Scientist: The target is a Fic family protein from Bacteroidota: MITLIQAEKIHNILIDSFGGTKGIRDQGGLMSALSRPFQTFEGSDLYITVIEKAAALIESLINKHPFIDGNKRTGYVLMRLLLLDNGRALFQVSNQPL

The starting nanobody, numbered sequentially along the chain, is: QVQLVESGGGLVQAGGSLRLSCAASGITSSVSIMGWYRQAPGKERELVAGIEVGYDKTYYADSVKGRFTISRDNAKNTVYLQMNSLKPEDTAVYYCAAQDFYSGTPDYWGQGTQVTVSS

Modelled complex:
């Protein structure tokens, strides 16, 4: 799972590179979006495959608009990193969950 | 404060239809799923249907698939349960429920509305 700290670091890097204003507009919405791929309901995962998890993540980041700027670009980068990490956190080795 | 108020329950003949409404207030960004549960006398409360807040993803108990439809009116913060082809086995108190994204089960409950299906 991508953490709040990881998402914010990526957001800051992207704002520094492409412009805009840094910051989180809605922290509850950001936490909700980052959690959605791994959310459970009645004892089961809502999103099973890594592709489903990635789609849920980017959809939530775009719809929730949790950053002041760069939500689409940040969402795309986080989705891509989730796909590459096979649903694991960005900065963990493959056999150590976050 | 999240508050959930159900309405639309009543007595209906088998094969009939009924539409339940759940008016929600105080919904925060942490609420991710809303839904309907039911409890018949002497039985445990069970899931009927769920809907992800802000998205079109829905979930149904096998016993109601094809007969019940959950929907949400975003503008009114209201969740509906359209119940068609009702059976006596559907007789229960129906509860509206809401779940935070970090929970696996409902965190908030309504007071319930009685649905009675006569043969």
């Amino acid at each position: 799972m991508i953490t709040l700290i990881q998402a914010e670091k990526i957001h800051n890097i992207l704002i520094d590179s492409f412009g805009g204003t840094k910051g989180i507009r809605d922290q509850g919405g950001l936490m909700s979006a980052l959690s959605r791929p791994f959310q459970t309901f009645e004892g089961s995962d809502l999103y099973i495959t890594v592709i489903e998890k990635a789609a849920a993540l980017i959809e939530s980041l775009i719809n929730k608009h949790p950053f002041i700027d760069g939500n689409k670009r940040t969402g795309y980068v986080l989705m891509r990193l989730l796909l590459l990490d096979n649903g694991r956190a960005l900065f963990q080795v493959s056999n150590q969950p976050l | 404060q999240v508050q959930l108020v159900e309405s639309g329950g009543g007595l209906v003949q088998a094969g009939g239809s009924l539409r339940l409404s759940c008016a929600a207030s105080g919904i925060t960004s942490s609420v991710s799923i809303m839904g309907w549960y039911r409890q018949a006398p002497g039985k445990e409360r069970e899931l009927v249907a769920g809907i992800e807040v802000g998205y079109d993803k829905t979930y149904y108990a096998d016993s109601v698939k094809g007969r019940f439809t959950i929907s949400r009116d975003n503008a009114k913060n209201t969740v509906y349960l359209q119940m068609n082809s009702l059976k006596p086995e559907d007789t229960a108190v129906y509860y509206c429920a809401a779940q935070d994204f970090y929970s696996g089960t409902p965190d908030y409950w309504g007071q319930g509305t009685q649905v009675t299906v006569s043969s």

Colleague: The structures and outcomes here all come from a structural model, so they are plausible predictions that no measurement has verified.

Scientist: Do Ser29Gln in CDR1 and Gly54Asp in CDR2 leave binding unchanged?

Colleague: No, predicted binding goes up. The binder's Ser29 only grazes the target, while the longer glutamine hydrogen-bonds to target Asp26 and the backbone of target Gly29. Gly54 has no stable contact, while aspartate forms a salt bridge with target Lys64. Either mutation could account for the gain, and both enter the parent sequence, the best design so far.

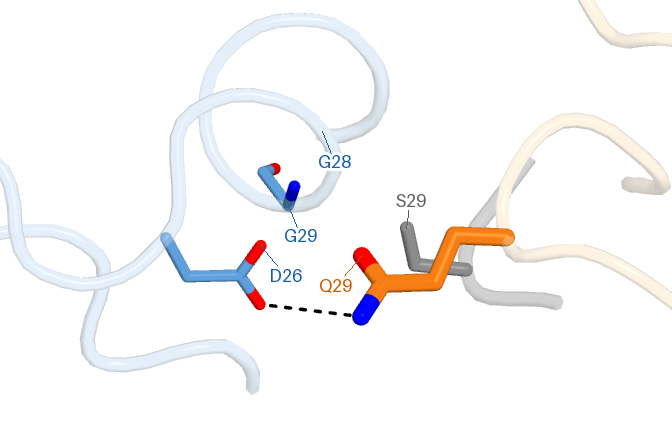
Ser29Gln near target Asp26, Gly28 and Gly29, with the old side chain gray, the new one orange and target residues blue. Dashes in these pictures mark polar contacts in a single prediction; the text follows the consensus of the predictions, so the two can differ.

Scientist: Would you expect Gln29Tyr with Glu52Tyr in CDR2 to destabilise the complex?

Colleague: Yes, it is likely destabilised severely, and the model cannot place the binder reliably. Glu52 normally forms a salt bridge with target Arg36 and a hydrogen bond with target Tyr47. A bulky, neutral tyrosine cannot supply that charge, and replacing Gln29 may also cost its hydrogen bonds.

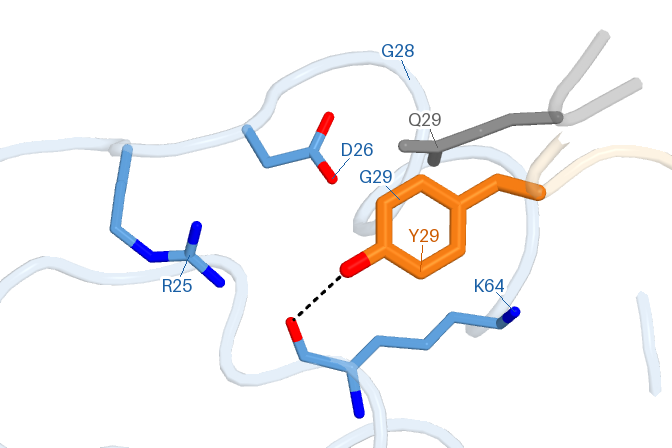
Gln29Tyr near target Asp26, Gly29 and Lys64.

Scientist: Would Ile33Ser in CDR1 with Tyr59His in CDR2 be a step backward?

Colleague: Yes, predicted binding worsens sharply, with no dependable pose. Ile33 and Tyr59 both rest against the target's hydrophobic Phe41 and Leu46. Smaller, more polar side chains probably cover that patch poorly.

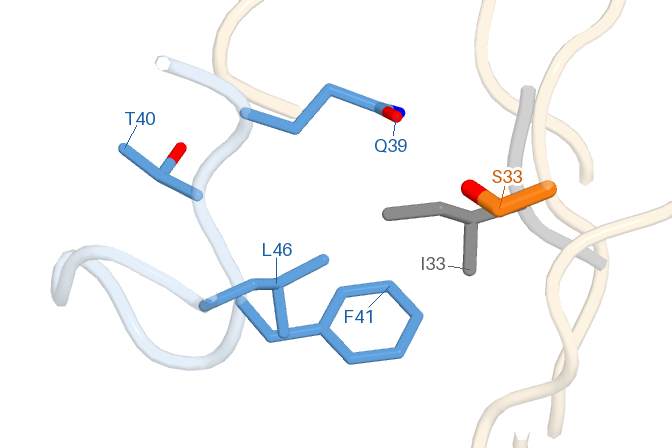
Ile33Ser near target Phe41 and Leu46.

Scientist: Would a variant with Gly50Ala, Glu52Asp and Tyr55Leu in CDR2, plus Gln99Glu in CDR3, be preferred over the parent sequence?

Colleague: No, the parent sequence is predicted to bind far better, and the variant's placement is uncertain. Gly50 lies close to target Phe41, and Gln99 hydrogen-bonds to the backbone of target Thr40. Tyr55 lies against target Arg36, Glu59, Ser60 and Asn63, hydrogen-bonding to Ser60. Aspartate at 52 keeps the charge but may fall short of Arg36, though the blame could lie with any of these mutations.

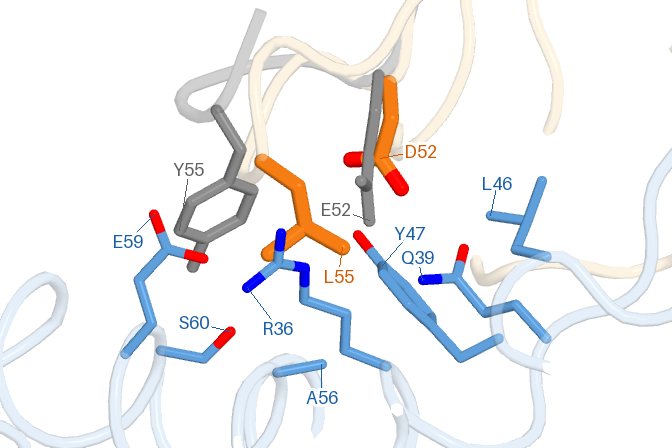
Tyr55Leu and Glu52Asp laid onto the parent sequence's pose, near target Arg36, Tyr47, Glu59 and Ser60.

Scientist: Claim: Ser32Leu in CDR1 with Tyr55Gln makes a better binder. Agree or disagree?

Colleague: Disagree; it is predicted to bind far worse and has no reliable pose. Leucine's side chain cannot make the hydrogen bond from the binder's Ser32 to target Gln39, and glutamine lacks Tyr55's broad ring. Which difference matters is unclear.

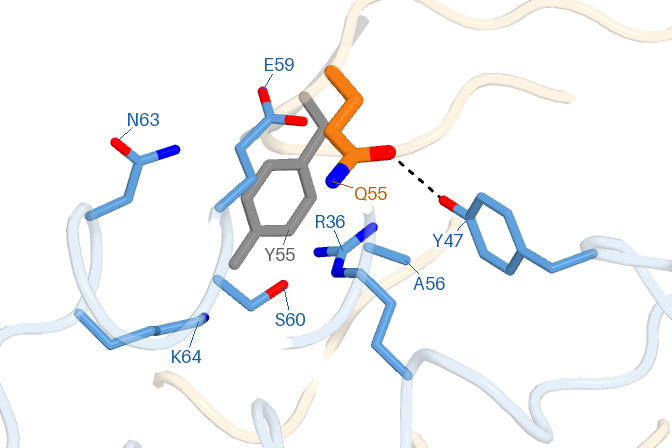
Tyr55Gln near target Arg36, Glu59, Ser60 and Asn63.

Scientist: Do Ser32Gly and Glu52Gly leave binding unchanged?

Colleague: No, predicted binding drops steeply, and no convincing complex emerges. The glycines remove the side chains that bond to target Gln39, Arg36 and Tyr47, and may loosen both loops too.

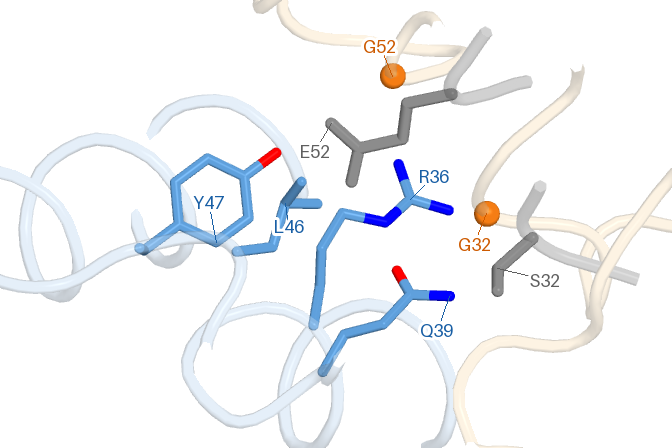
Glu52Gly and Ser32Gly near target Arg36, Gln39 and Tyr47.

Scientist: Would you expect Ser103Thr and Gly104Thr, both in CDR3, to destabilise the complex?

Colleague: Yes, it is likely destabilised. Before and after, these positions only brush the target loop around Thr40. The binder's Ile33 gains contact with target Gln39 while its Phe101 loses it, but the contacts offer no clear explanation. The parent sequence stays.

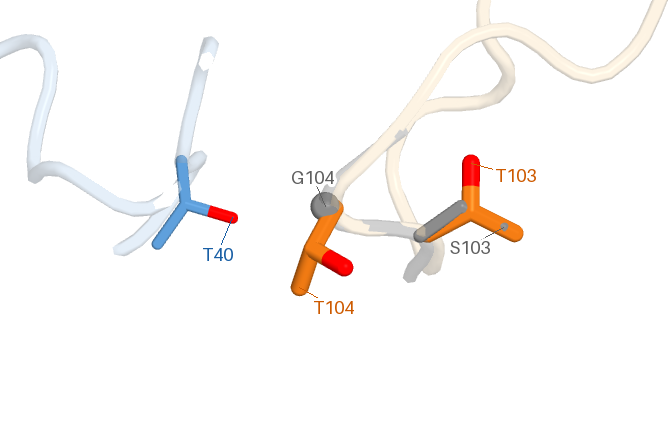
Gly104Thr and Ser103Thr near target Thr40.

Scientist: Would Asp100Asn with Phe101Tyr, also in CDR3, be a step backward?

Colleague: No, a predicted step forward, and both join the parent sequence. Position 100 has no lasting contact either way, and Tyr101 sits against target Met31, Ser32, Ser35 and Gln39 just as phenylalanine does. Removing a charge or adding a hydroxyl beside this partly polar surface might help, but the contacts don't show why.

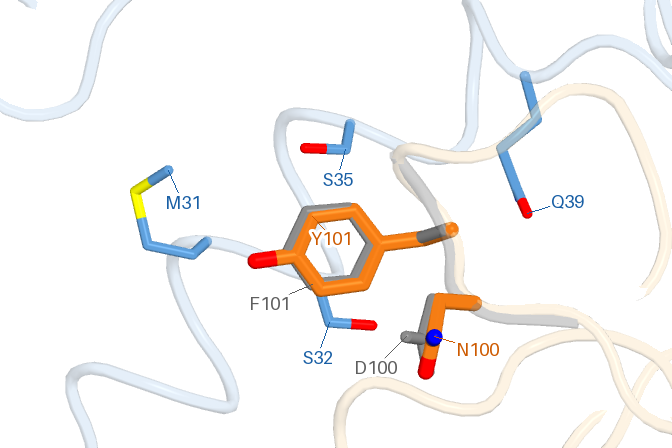
Phe101Tyr and Asp100Asn near target Met31, Ser32, Ser35 and Gln39.

Scientist: Would Ser30Thr in CDR1 with Tyr55Gly be preferred over the parent sequence?

Colleague: No, the parent sequence is predicted to bind much better. Thr30, like serine, finds no steady partner, and Gly55 gives up the ring's packing and its hydrogen bond to target Ser60. The binder's Asp54 picks up hydrogen bonds to target Ser60 and Arg36, apparently too little compensation here. Its Gln29 also loses the bond to target Gly29, and other packing is lost at target Tyr47 and Gln39.

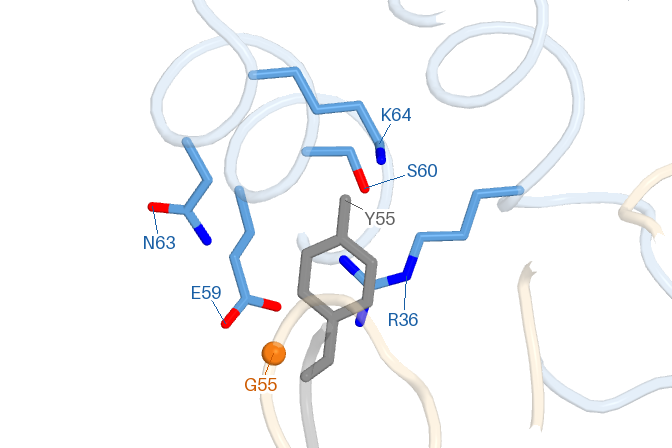
Tyr55Gly near target Arg36, Glu59, Ser60 and Asn63.

Scientist: Claim: Tyr59Gln with Tyr101Phe makes a better binder. Agree or disagree?

Colleague: Disagree; predicted binding is far worse. Gln59 still touches target Phe41 but loses Leu46, as does the binder's Ile33, although its Glu52 and Lys57 now reach that leucine. Phe101 keeps the same partners as tyrosine. I suspect poorer hydrophobic cover at 59, but this trial also undoes part of the previous gain.

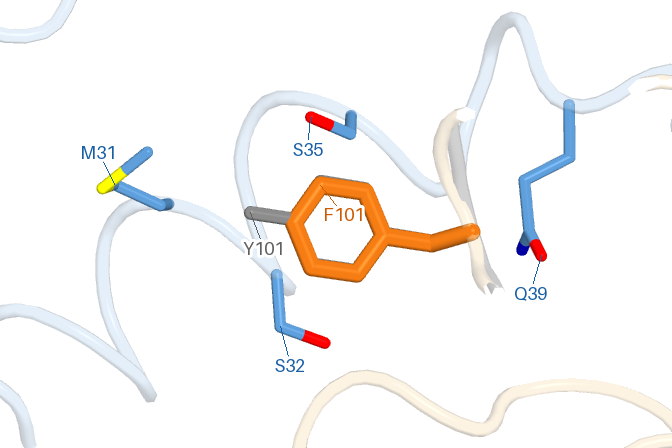
Tyr101Phe near target Met31, Ser32, Ser35 and Gln39.

Scientist: Do Ile33Thr and Tyr59Phe leave binding unchanged?

Colleague: No, predicted binding falls a long way, without a trustworthy pose. Phenylalanine keeps the ring at 59, so the polar threonine facing target Phe41 and Leu46 is the likelier cause. The missing tyrosine hydroxyl could still matter.

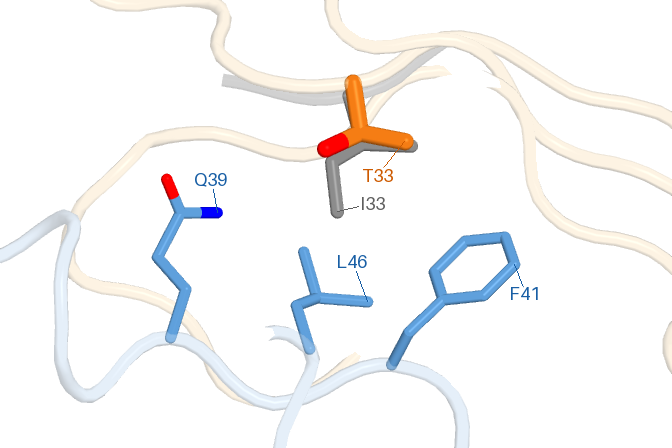
Ile33Thr near target Gln39, Phe41 and Leu46.

Scientist: Would you expect Lys57Asn in CDR2 with Gly104Leu to destabilise the complex?

Colleague: Yes, it is likely much less stable, and the model settles on no clear arrangement. In the parent sequence, Lys57 only skims target Tyr47, and Gly104 skims target Thr40, Phe41 and Glu42. With so little contact to lose, leucine may be crowding that loop or distorting CDR3.

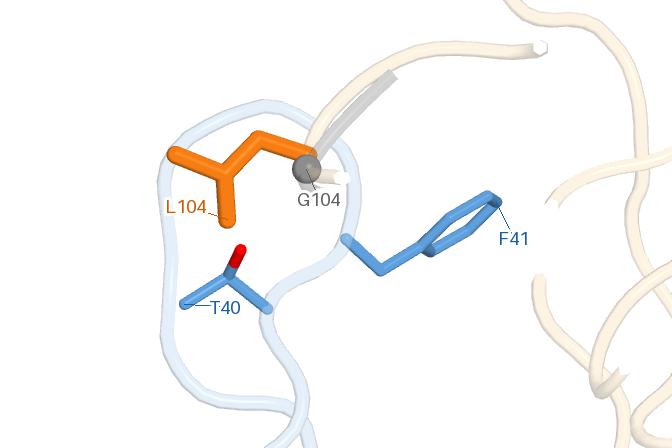
Gly104Leu laid onto the parent sequence's pose, near target Thr40 and Phe41.

Scientist: Would Asp54Trp with Gly104Asp be a step backward?

Colleague: Yes, predicted binding worsens greatly, and the pose is unreliable. Tryptophan cannot keep the salt bridge to target Lys64, and aspartate at 104 would bring a negative charge near target Glu42. Both are plausible costs.

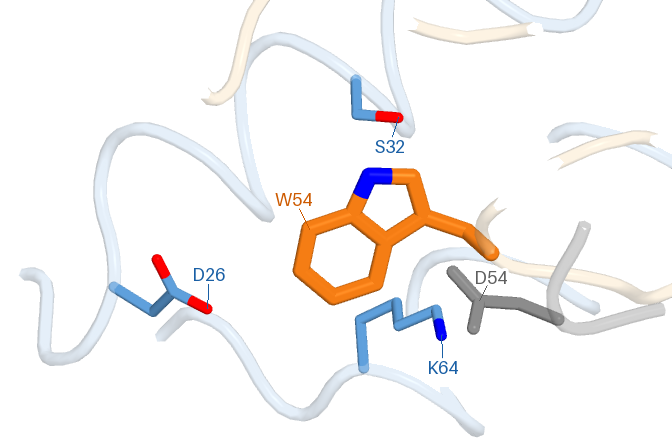
Asp54Trp near target Asp26, Ser32 and Lys64.

Scientist: Would Ile33Val with Glu52Ser be preferred over the parent sequence?

Colleague: No, the parent sequence is predicted to bind far better, and the variant has no well-defined position. Valine trims the side chain facing target Phe41 and Leu46. Serine is the more drastic mutation, lacking both the charge and the reach that Glu52 brings to target Arg36 and Tyr47.

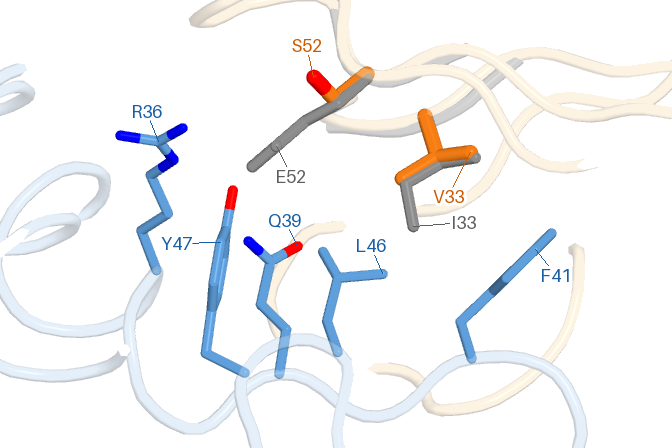
Glu52Ser and Ile33Val laid onto the parent sequence's pose, near target Arg36, Phe41, Leu46 and Tyr47.

Scientist: Claim: Gln29Arg, Tyr55Arg, Tyr101Trp and Gly104Phe together make a better binder. Agree or disagree?

Colleague: Disagree; predicted binding is much worse, with no credible pose. The arginines replace hydrogen-bonding residues and would put positive charge near target Lys64 and Arg36, while the new rings add bulk to CDR3. Repulsion and crowding are both possible.

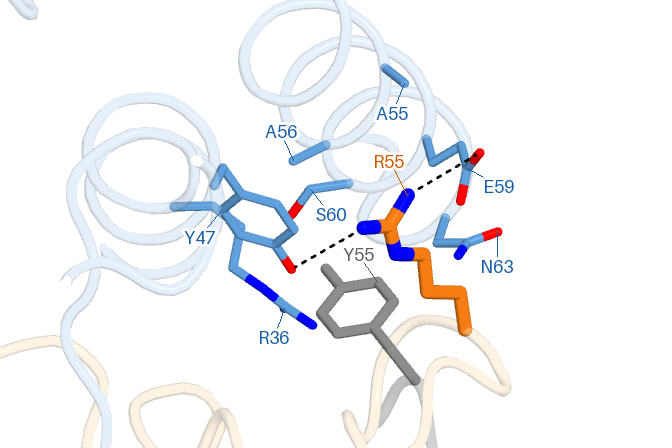
Tyr55Arg near target Arg36, Glu59, Ser60 and Asn63.

Scientist: Do Ser32Thr and Gly104Arg leave binding unchanged?

Colleague: No, predicted binding goes down, so neither is kept. Thr32 preserves the hydrogen bond to target Gln39, and Arg104 adds one to the backbone of target Gly43. Yet the binder's Tyr101 loses contact with Gln39 as its Ile33 gains it, the same shift seen with threonine at 104. Perhaps a side chain there nudges CDR3 aside.

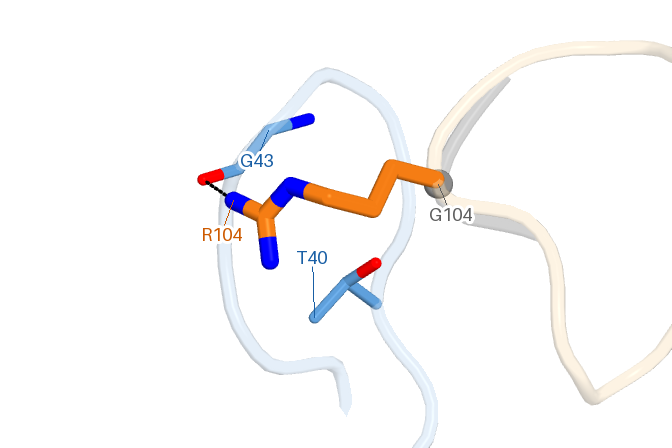
Gly104Arg near target Thr40 and Gly43.

Scientist: Would you expect Ser30Thr, Ser32Val and Tyr55Gly, plus Tyr102Ser in CDR3, to destabilise the complex?

Colleague: No, it is likely stabilised, and all four enter the parent sequence. Thr30 now rests against target Gly28, and Val32 trades the hydrogen bond to target Gln39 for packing. Gly55 makes only glancing contact, and position 102 has no stable partner before or after. The binder's Gln29 loses its bond to target Gly29 but gains backbone-mediated bonds with target Ser32 and Lys64. Its Ile33 lets go of target Leu46, and its Tyr101 of target Gln39.

Scientist: How does that compare with Ser30Thr and Tyr55Gly alone?

Colleague: That pair fares far worse on the same parent sequence, so Ser32Val, Tyr102Ser or both make the difference, possibly by letting CDR1 settle differently. Even a large contact residue like Tyr55 can be dispensable in a suitable context.

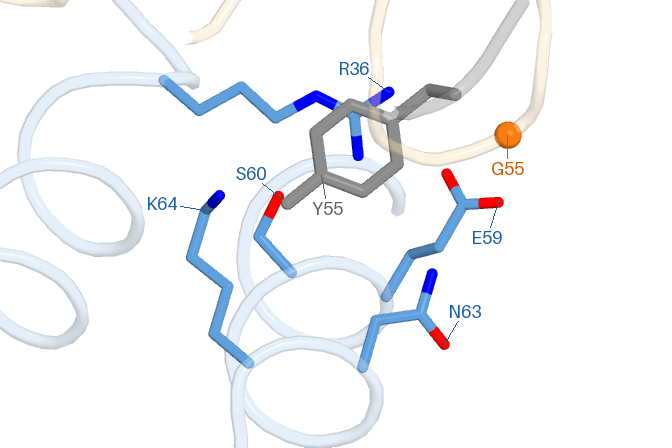
Tyr55Gly near target Arg36, Glu59, Ser60 and Asn63.

Scientist: Would Thr30Ile with Ile33Val be a step backward?

Colleague: Yes, predicted binding worsens. Ile30 only grazes target Gly28 and Ser32, while Val33 still meets target Phe41. The binder's Gln29 loses its hydrogen bonds to target Asp26 and Lys64, which probably outweighs some new packing elsewhere.

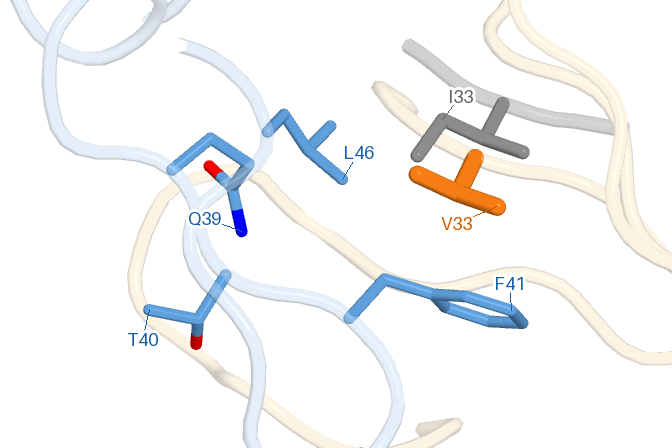
Ile33Val near target Phe41 and Leu46.

Scientist: Which design is best overall?

Colleague: The one combining Ser29Gln, Ser30Thr, Ser32Val, Gly54Asp, Tyr55Gly, Asp100Asn, Phe101Tyr and Tyr102Ser. It is predicted to bind far better than the start, with a confidently modelled interface: QVQLVESGGGLVQAGGSLRLSCAASGITQTVVIMGWYRQAPGKERELVAGIEVDGDKTYYADSVKGRFTISRDNAKNTVYLQMNSLKPEDTAVYYCAAQNYSSGTPDYWGQGTQVTVSS

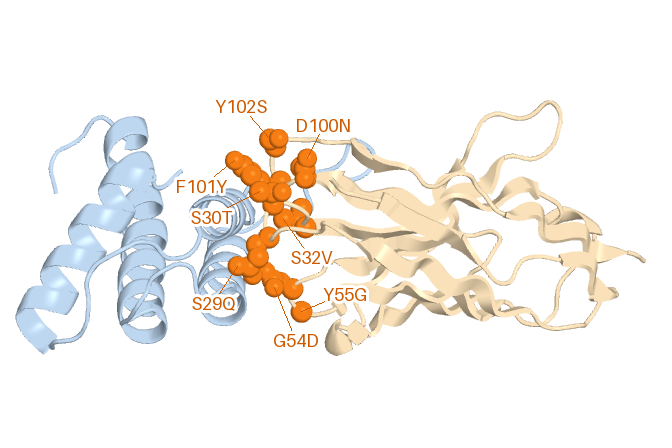
The whole final complex, with the target pale blue, the binder pale orange and side chains that differ from the start as orange spheres.

Scientist: So what does this target want from a binder?

Colleague: The predictions favor acidic side chains facing its basic residues: Glu52 for target Arg36 and Asp54 for target Lys64. They favor hydrophobic cover for target Phe41 from Ile33, Tyr59 and framework Leu47, with Tyr59 also covering target Leu46. Tyr101 supplies a ring against the target helix at Met31, Ser32 and Ser35. Hydrogen bonds run from Gln29 to target Asp26, Gln99 to the backbone of target Thr40, and framework Tyr37 to target Glu42. Compact Thr30 and Val32 suit target Gly28 and Gln39.

The predictions disfavor replacing Glu52, shrinking or adding polarity to the side chains at 33 and 59, and putting a side chain on Gly104. Glycine at 55 is favored only alongside the mutations that accompany it in the final design. Every trial combines mutations, so these preferences for individual positions remain inferences.